Side-chain swaps in a helical minibinder against a YopX domain protein

The site on this YopX protein domain-containing protein poses a problem of mixed chemistry. Its strands present aromatic and small aliphatic side chains, bordered by an acidic loop and a short, largely nonpolar helix. A binder has to cover the greasy surface while accommodating the polar groups in and around it.

The target sequence is: MKMSFEEAFKCMKNGGAVKPSTWYDDTYMMIDGTDFVDNIGNRTFLSYKEVIAEWEQVATIKVGDQLFCRDNDTNKKVFFYIAYAAGRFFAVNVYDENGDYYVQSHLEWLENEIKDNYTIVGNWNAKDLMEDC

The starting design, a 73-residue minibinder that meets the site with two helices, is: SEREKLEKMAAFLKRSIKFLKKVIKKLDKQIDAMEGDEDKADEREETIIIRAAHQQAKQGYQLMLALVEKKLQ

This is the structural model for those sequences.
Amino acid sequence: MKMSFEEAFKCMKNGGAVKPSTWYDDTYMMIDGTDFVDNIGNRTFLSYKEVIAEWEQVATIKVGDQLFCRDNDTNKKVFFYIAYAAGRFFAVNVYDENGDYYVQSHLEWLENEIKDNYTIVGNWNAKDLMEDC
Amino acid sequence: SEREKLEKMAAFLKRSIKFLKKVIKKLDKQIDAMEGDEDKADEREETIIIRAAHQQAKQGYQLMLALVEKKLQ
Repeated sequence: MKMSFEEAFKCMKNGGAVKPSTWYDDTYMMIDGTDFVDNIGNRTFLSYKEVIAEWEQVATIKVGDQLFCRDNDTNKKVFFYIAYAAGRFFAVNVYDENGDYYVQSHLEWLENEIKDNYTIVGNWNAKDLMEDC
Repeated sequence: SEREKLEKMAAFLKRSIKFLKKVIKKLDKQIDAMEGDEDKADEREETIIIRAAHQQAKQGYQLMLALVEKKLQ
């Protein structure tokens, strides 16, 4: 899933998160308004080495996450649990009786599909509950 | 208050677990109905995978509920 900077820029314009091959930590980049920002919202600047690097889309969701979402059309609350089964990633609806699941072979594609119809307003998982110290 | 937030969270998790149990029962009935039918073998296997995803969600919520209930003690 390697891409050029031009492809990475298009991915970010569509709401995706991306990372150049020159970054070795967990940092990724997105577009916020007119700015490139990192995963904590700080403005990010690119050098020539990033522009010519290989890029990849990265997922910002993880298996085991519970997503608190809002339907973009109806404003109704929707809740997904992110699961992994038989080599595929699922967003399992746990609230709406008419809600189905989403499934994709790549976690970032699942995130894209969710974001097409929903706004993620919160994220919660069991790891957050275990950190008492 | 933090206690009120935890109590609401526990209630949500209990409702979600109950819902997931119902979905899994429905999927189990579908899987059983397709047993031995060669025309539906691929559909049956897919339904088993979908059940696995729902079972994983239920187990995840059961873990979260246990952790929330521990904090409420």

Every structure and outcome here is a computed prediction, and binding was never measured. Each candidate is compared with the parent, the best design up to that point. Swaps are always in the binder, and target residues are identified as such.

The first candidate combines F12V and I50K. In helix 1, F12 lies against target Q66 and F79; in helix 2, I50 rests on target Y101. The pair scores about level with the parent and is set aside. V12 only grazes the former partners, while K50 still reaches Y101, presumably through the nonpolar part of its chain.

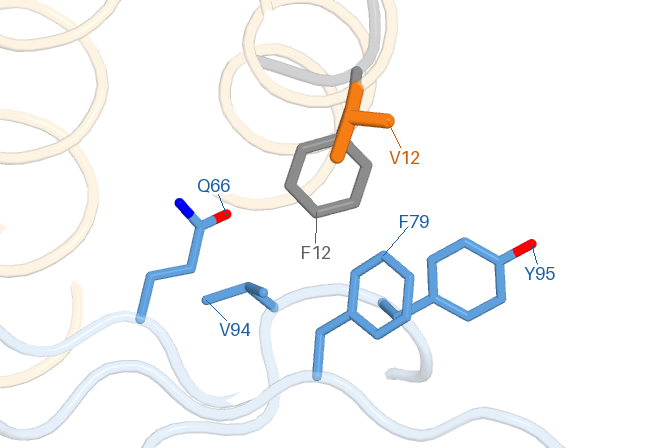
F12V near target Q66, F79, V94 and Y95, with the old side chain gray, the new one orange and target residues blue. Only one of the repeated predictions is pictured each time, with dashes for its possible hydrogen bonds; a bond that most other predictions lack is treated as absent in the text.

A57L enlarges a helix 2 alanine that sits against target strand residues Y81 and V92. The modelled interface deteriorates sharply, and the swap is dropped. Leucine keeps Y81 but trades V92 for target V94, which loses its packing with binder S16 and L20. There is probably too little room here, so the extra bulk disturbs the seating of both helices.

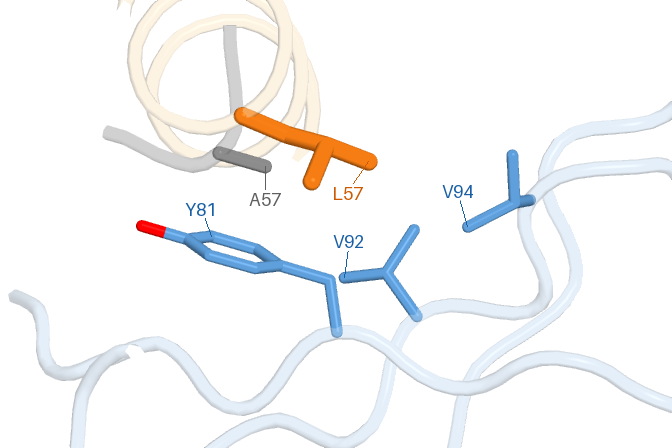
A57L with target Y81, V92 and V94.

Q56Y replaces a helix 2 glutamine that touches target A83 and hydrogen-bonds to the backbone of Y84. The prediction is essentially unchanged, so Q56 stays. The ring lies against target Y84 and A85, and this packing may offset the lost hydrogen bond.

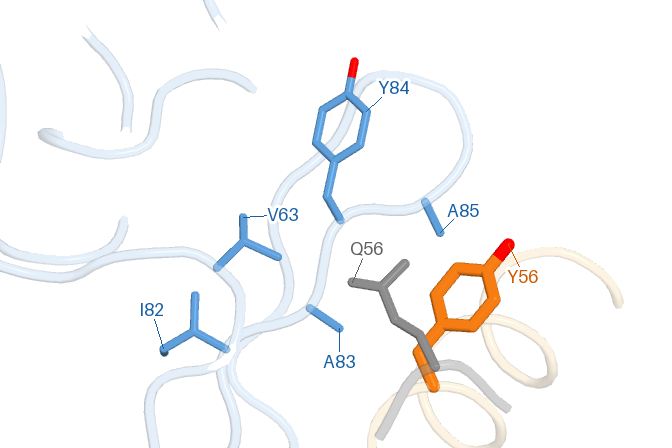
Q56Y with target A83, Y84 and A85.

Y61N removes a helix 2 ring that contacts target Q66, Y81 and V94. This candidate outperforms the starting design in silico and becomes the parent. Asparagine gives up the packing and hydrogen-bonds to Q66. Amides can both donate and accept hydrogen bonds, so a compact one plausibly suits this glutamine better than a bulky ring does.

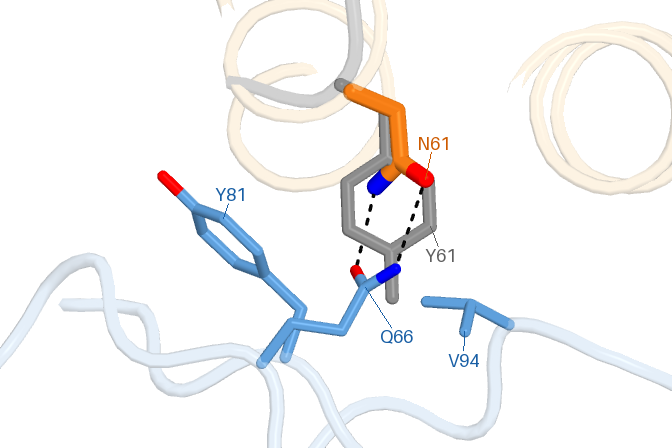
Y61N with target Q66, Y81 and V94.

S16L and N61K come together. S16, in helix 1, touches target V94 and hydrogen-bonds to its backbone, while N61 bonds to target Q66. The candidate scores below the parent and is discarded. L16 loses the backbone bond but contacts V94 and Y95; K61 keeps a bond to Q66 and also reaches V94. Two larger side chains may crowd that valine, although neither can be blamed separately.

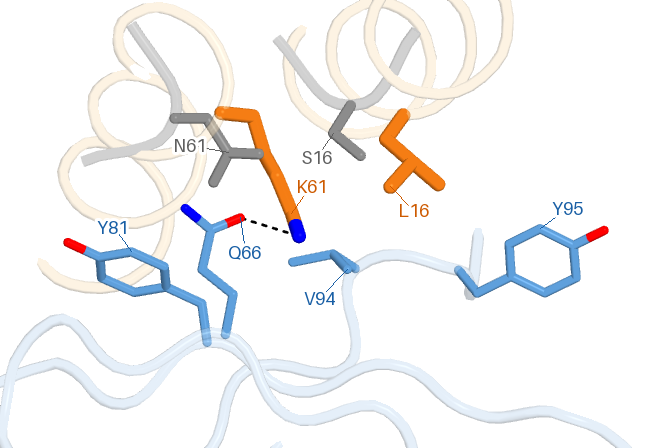
N61K and S16L with target Q66, Y81, V94 and Y95.

R15E reverses the charge of a helix 1 arginine that leans on target Y95 and bonds to its backbone. It accompanies M64F, at a helix 2 methionine surrounded by target Q66, W124, N125, A126 and L129. The modelled interface neither improves nor deteriorates, and the parent stands. E15 touches Y95 without the bond, and F64 keeps all the methionine's partners, suggesting room for a ring.

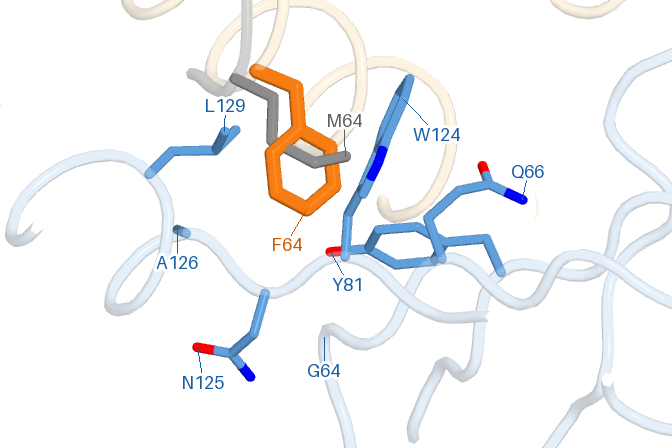
M64F with target Q66, W124, N125, A126 and L129.

I49V and V68Y alter helix 2, where I49 meets target A85, A86 and F90, and V68 meets target L129. The result matches the parent, and neither is kept. Both replacements retain those partners, so the exact size of these side chains seems to matter little.

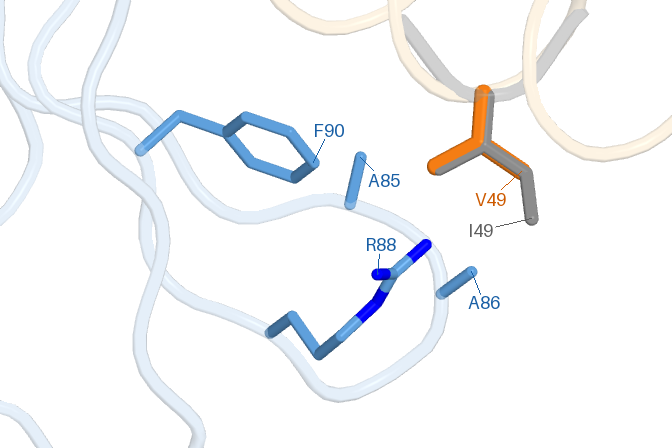
I49V with target A85, A86 and F90.

A53V adds two methyl groups to a helix 2 alanine facing target F90. It scores about the same, and alanine remains. Valine also reaches target A83 and V92, but binder A57 loses V92 and binder I49 loses A85. The packing appears to be redistributed with little net gain.

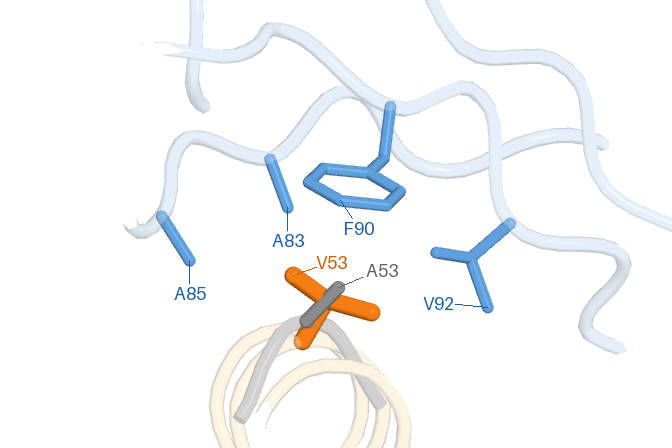
A53V with target A83, A85, F90 and V92.

F19I changes a helix 1 ring lying along target V94 and the loop residues Y95, D96 and E97. No clear difference emerges in silico, so the parent is retained. Isoleucine loses V94 but still follows the loop, and binder K22 gains a salt bridge to target E97. An aromatic ring is apparently optional here.

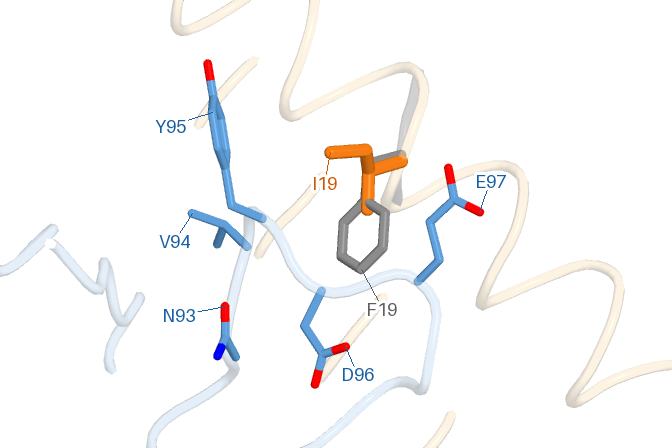
F19I with target V94, Y95, D96 and E97.

In helix 2, E46L removes a salt bridge to target R88, and L63I reshapes a leucine touching target A126. The candidate ties with the parent and is not adopted. Each new residue makes only glancing contact with its partner, while binder K71 gains a salt bridge to target D132. Either the weakened contacts contribute little or other changes compensate.

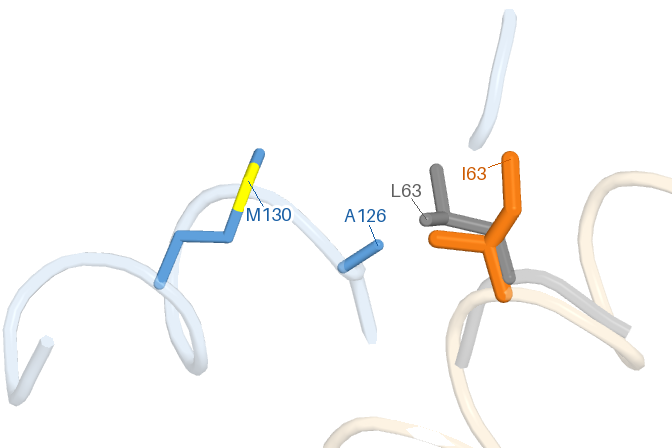
L63I with target A126 and M130.

R15K and F19M alter the arginine bonded to the target Y95 backbone and the ring beside the same loop. The prediction holds steady, and both swaps are left behind. K15 has no persistent target contact, whereas M19 still lines Y95, D96 and E97. The arginine's bond therefore looks dispensable.

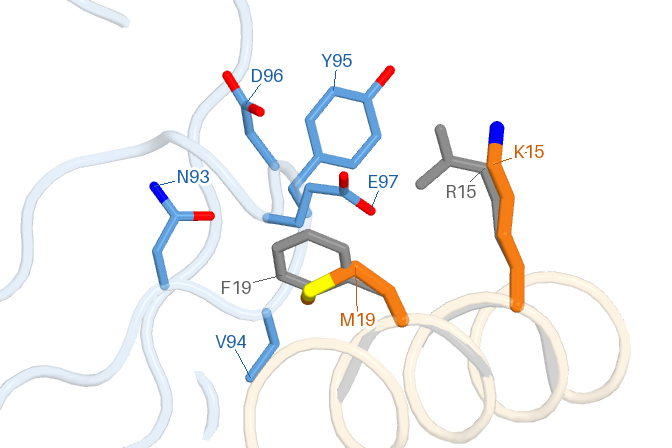
F19M and R15K with target V94, Y95, D96 and E97.

K71H lies near the end of helix 2, where lysine touches target L129 and hydrogen-bonds to its backbone. The candidate is on a par with the parent, which keeps K71. Histidine loses the packing but preserves the bond, which may be all this position needs.

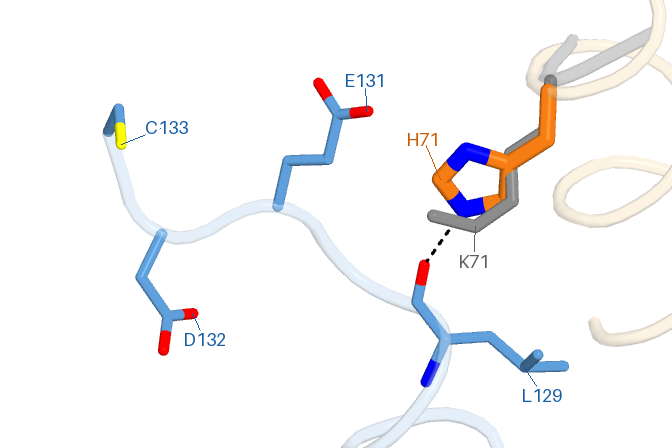
K71H with target L129 and D132.

S16A and V23N both fall in helix 1. S16 touches target V94 and bonds to its backbone, while V23 has no stable target contact. The modelled interface improves, and this candidate becomes the parent. A16 nestles against V94 and Y95; N23 bonds to the target D96 backbone and touches G99, whose backbone gains a bond from binder H54. Alanine favors helices and suits a nonpolar neighbor, and asparagine may secure the loop, but their contributions cannot be separated.

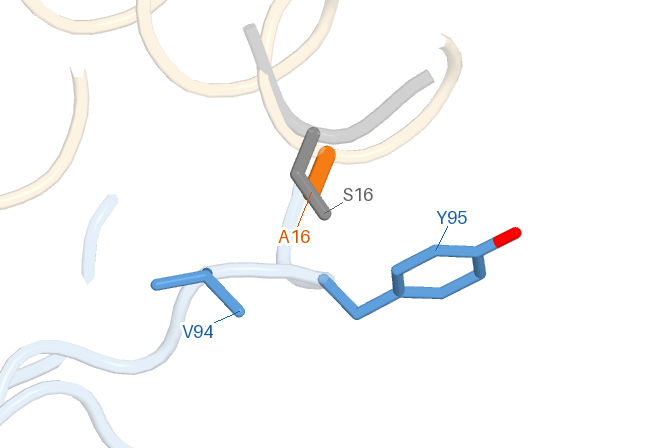
S16A with target V94 and Y95.

K71Y replaces a lysine that now bonds to the backbones of target L129 and D132 and also touches L129. It scores neither above nor below the parent and is passed over. Tyrosine keeps the L129 bond and rests against D132. As with histidine, a neutral hydrogen-bond donor seems adequate.

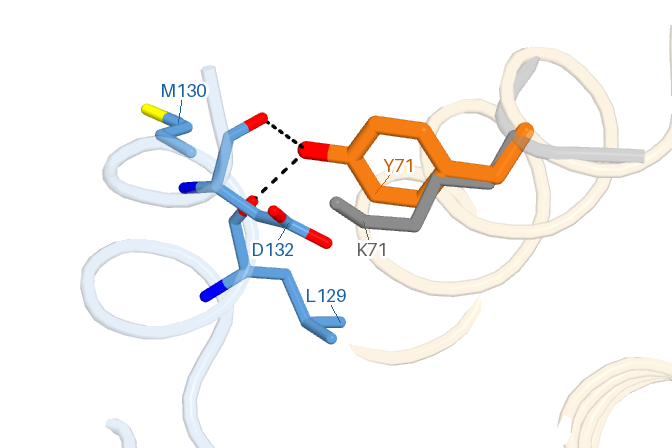
K71Y with target L129, M130 and D132.

F19R and E46Q change the ring along target Y95, D96 and E97 and the glutamate paired with target R88. The computed outcome hardly moves, so the parent is unchanged. R19 follows the same residues without forming a salt bridge, and Q46 hydrogen-bonds to R88. Adding positive charge beside the acidic loop brings no evident benefit in this combination.

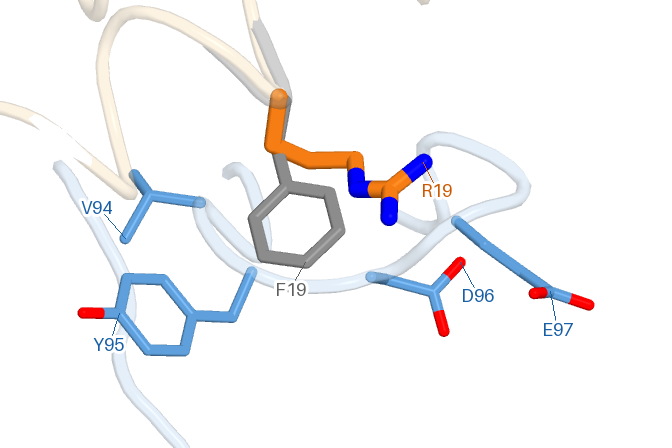
F19R with target Y95, D96 and E97.

F12V returns, now with M64L. F12 contacts target F79, Y95 and W124, and M64 spans target Q66, W124, N125, A126 and L129. The pair performs like the parent in silico and is not carried forward. V12 retains its partners and L64 loses only L129, suggesting that smaller hydrophobic residues can cover this patch.

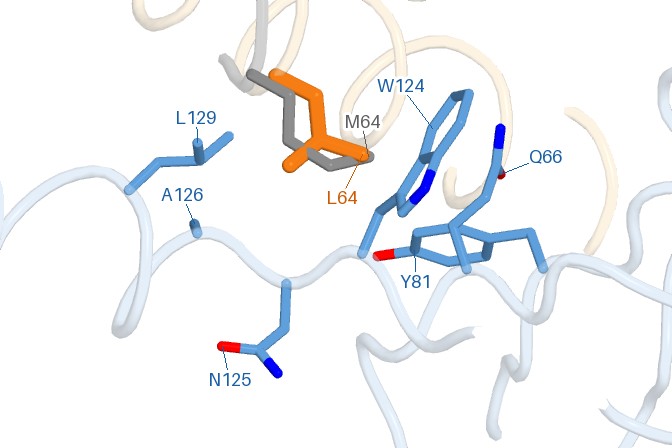
M64L with target Q66, W124, N125, A126 and L129.

A16K is paired with K71E. A16 sits against target V94 and Y95, and K71 bonds to the target backbone at L129 and D132. The candidate scores far below the parent and is rejected. K16 contacts target F79 and V94, E71 has no lasting contact, and binder N23 loses its bond to target D96. Lysine is probably costly among nonpolar residues, while glutamate cannot donate to backbone carbonyls and may be repelled by D132. Either or both could be responsible.

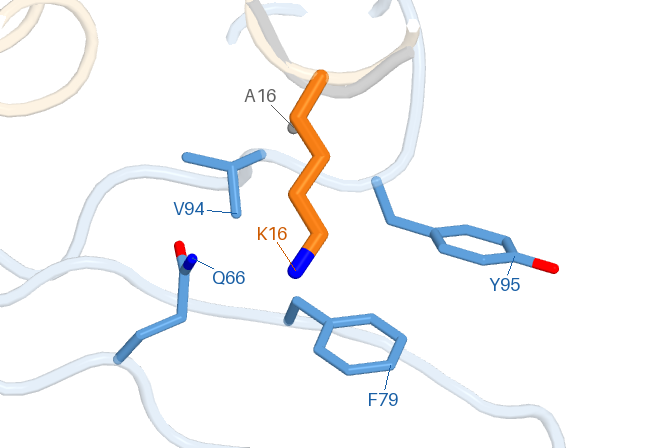
A16K with target F79, V94 and Y95.

N23L and A53Q replace the asparagine that bonds to the target D96 backbone and touches G99, and the alanine facing target F90. This design underperforms in silico, and the parent is kept. L23 touches G99 but cannot make the bond, while Q53 contacts target A83 and F90. The lost bond or a polar amide on a nonpolar surface could each explain the decline.

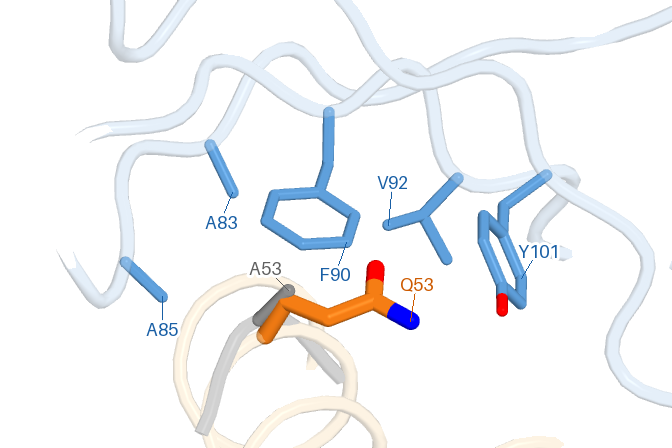
A53Q with target A83, F90 and V92.

The best design overall carries Y61N, S16A and V23N. It scores above the starting design, and its interface is predicted with confidence: SEREKLEKMAAFLKRAIKFLKKNIKKLDKQIDAMEGDEDKADEREETIIIRAAHQQAKQGNQLMLALVEKKLQ

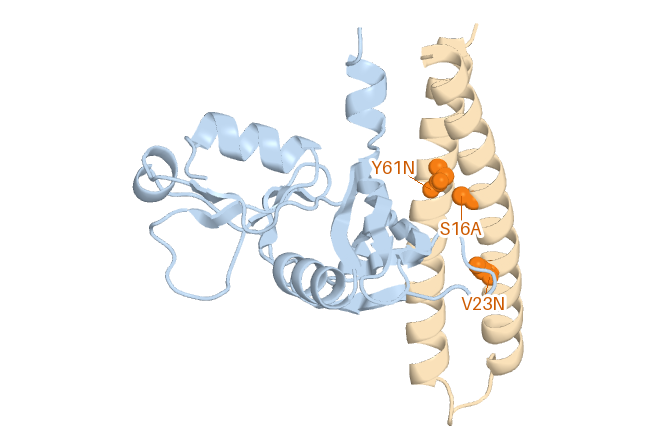
The whole final complex, with the target pale blue, the binder pale orange and side chains that differ from the start as orange spheres.

The predictions favor a nonpolar face with small residues where the binder comes closest to the strands. Binder A57 fits against target Y81 and V92, A16 against V94 and Y95, and alanine or valine at 53 against F90. Hydrophobic residues at binder 12, 49, 64 and 67 cover the surfaces around target F79, F90, W124 and L129, with some freedom in size at the first three. The favored polar contacts are asparagine at 61 for target Q66, asparagine at 23 for the loop backbone (favored alongside A16), and a hydrogen-bond donor at 71. Binder positions 15, 19, 46, 50 and 56 appear tolerant.

The clearest things to avoid are leucine at 57 and, less severely, tyrosine at 61. The predictions also disfavor large residues at 16, lysine at 61, glutamate at 71, leucine at 23 and glutamine at 53, although each of these appears only in a paired swap.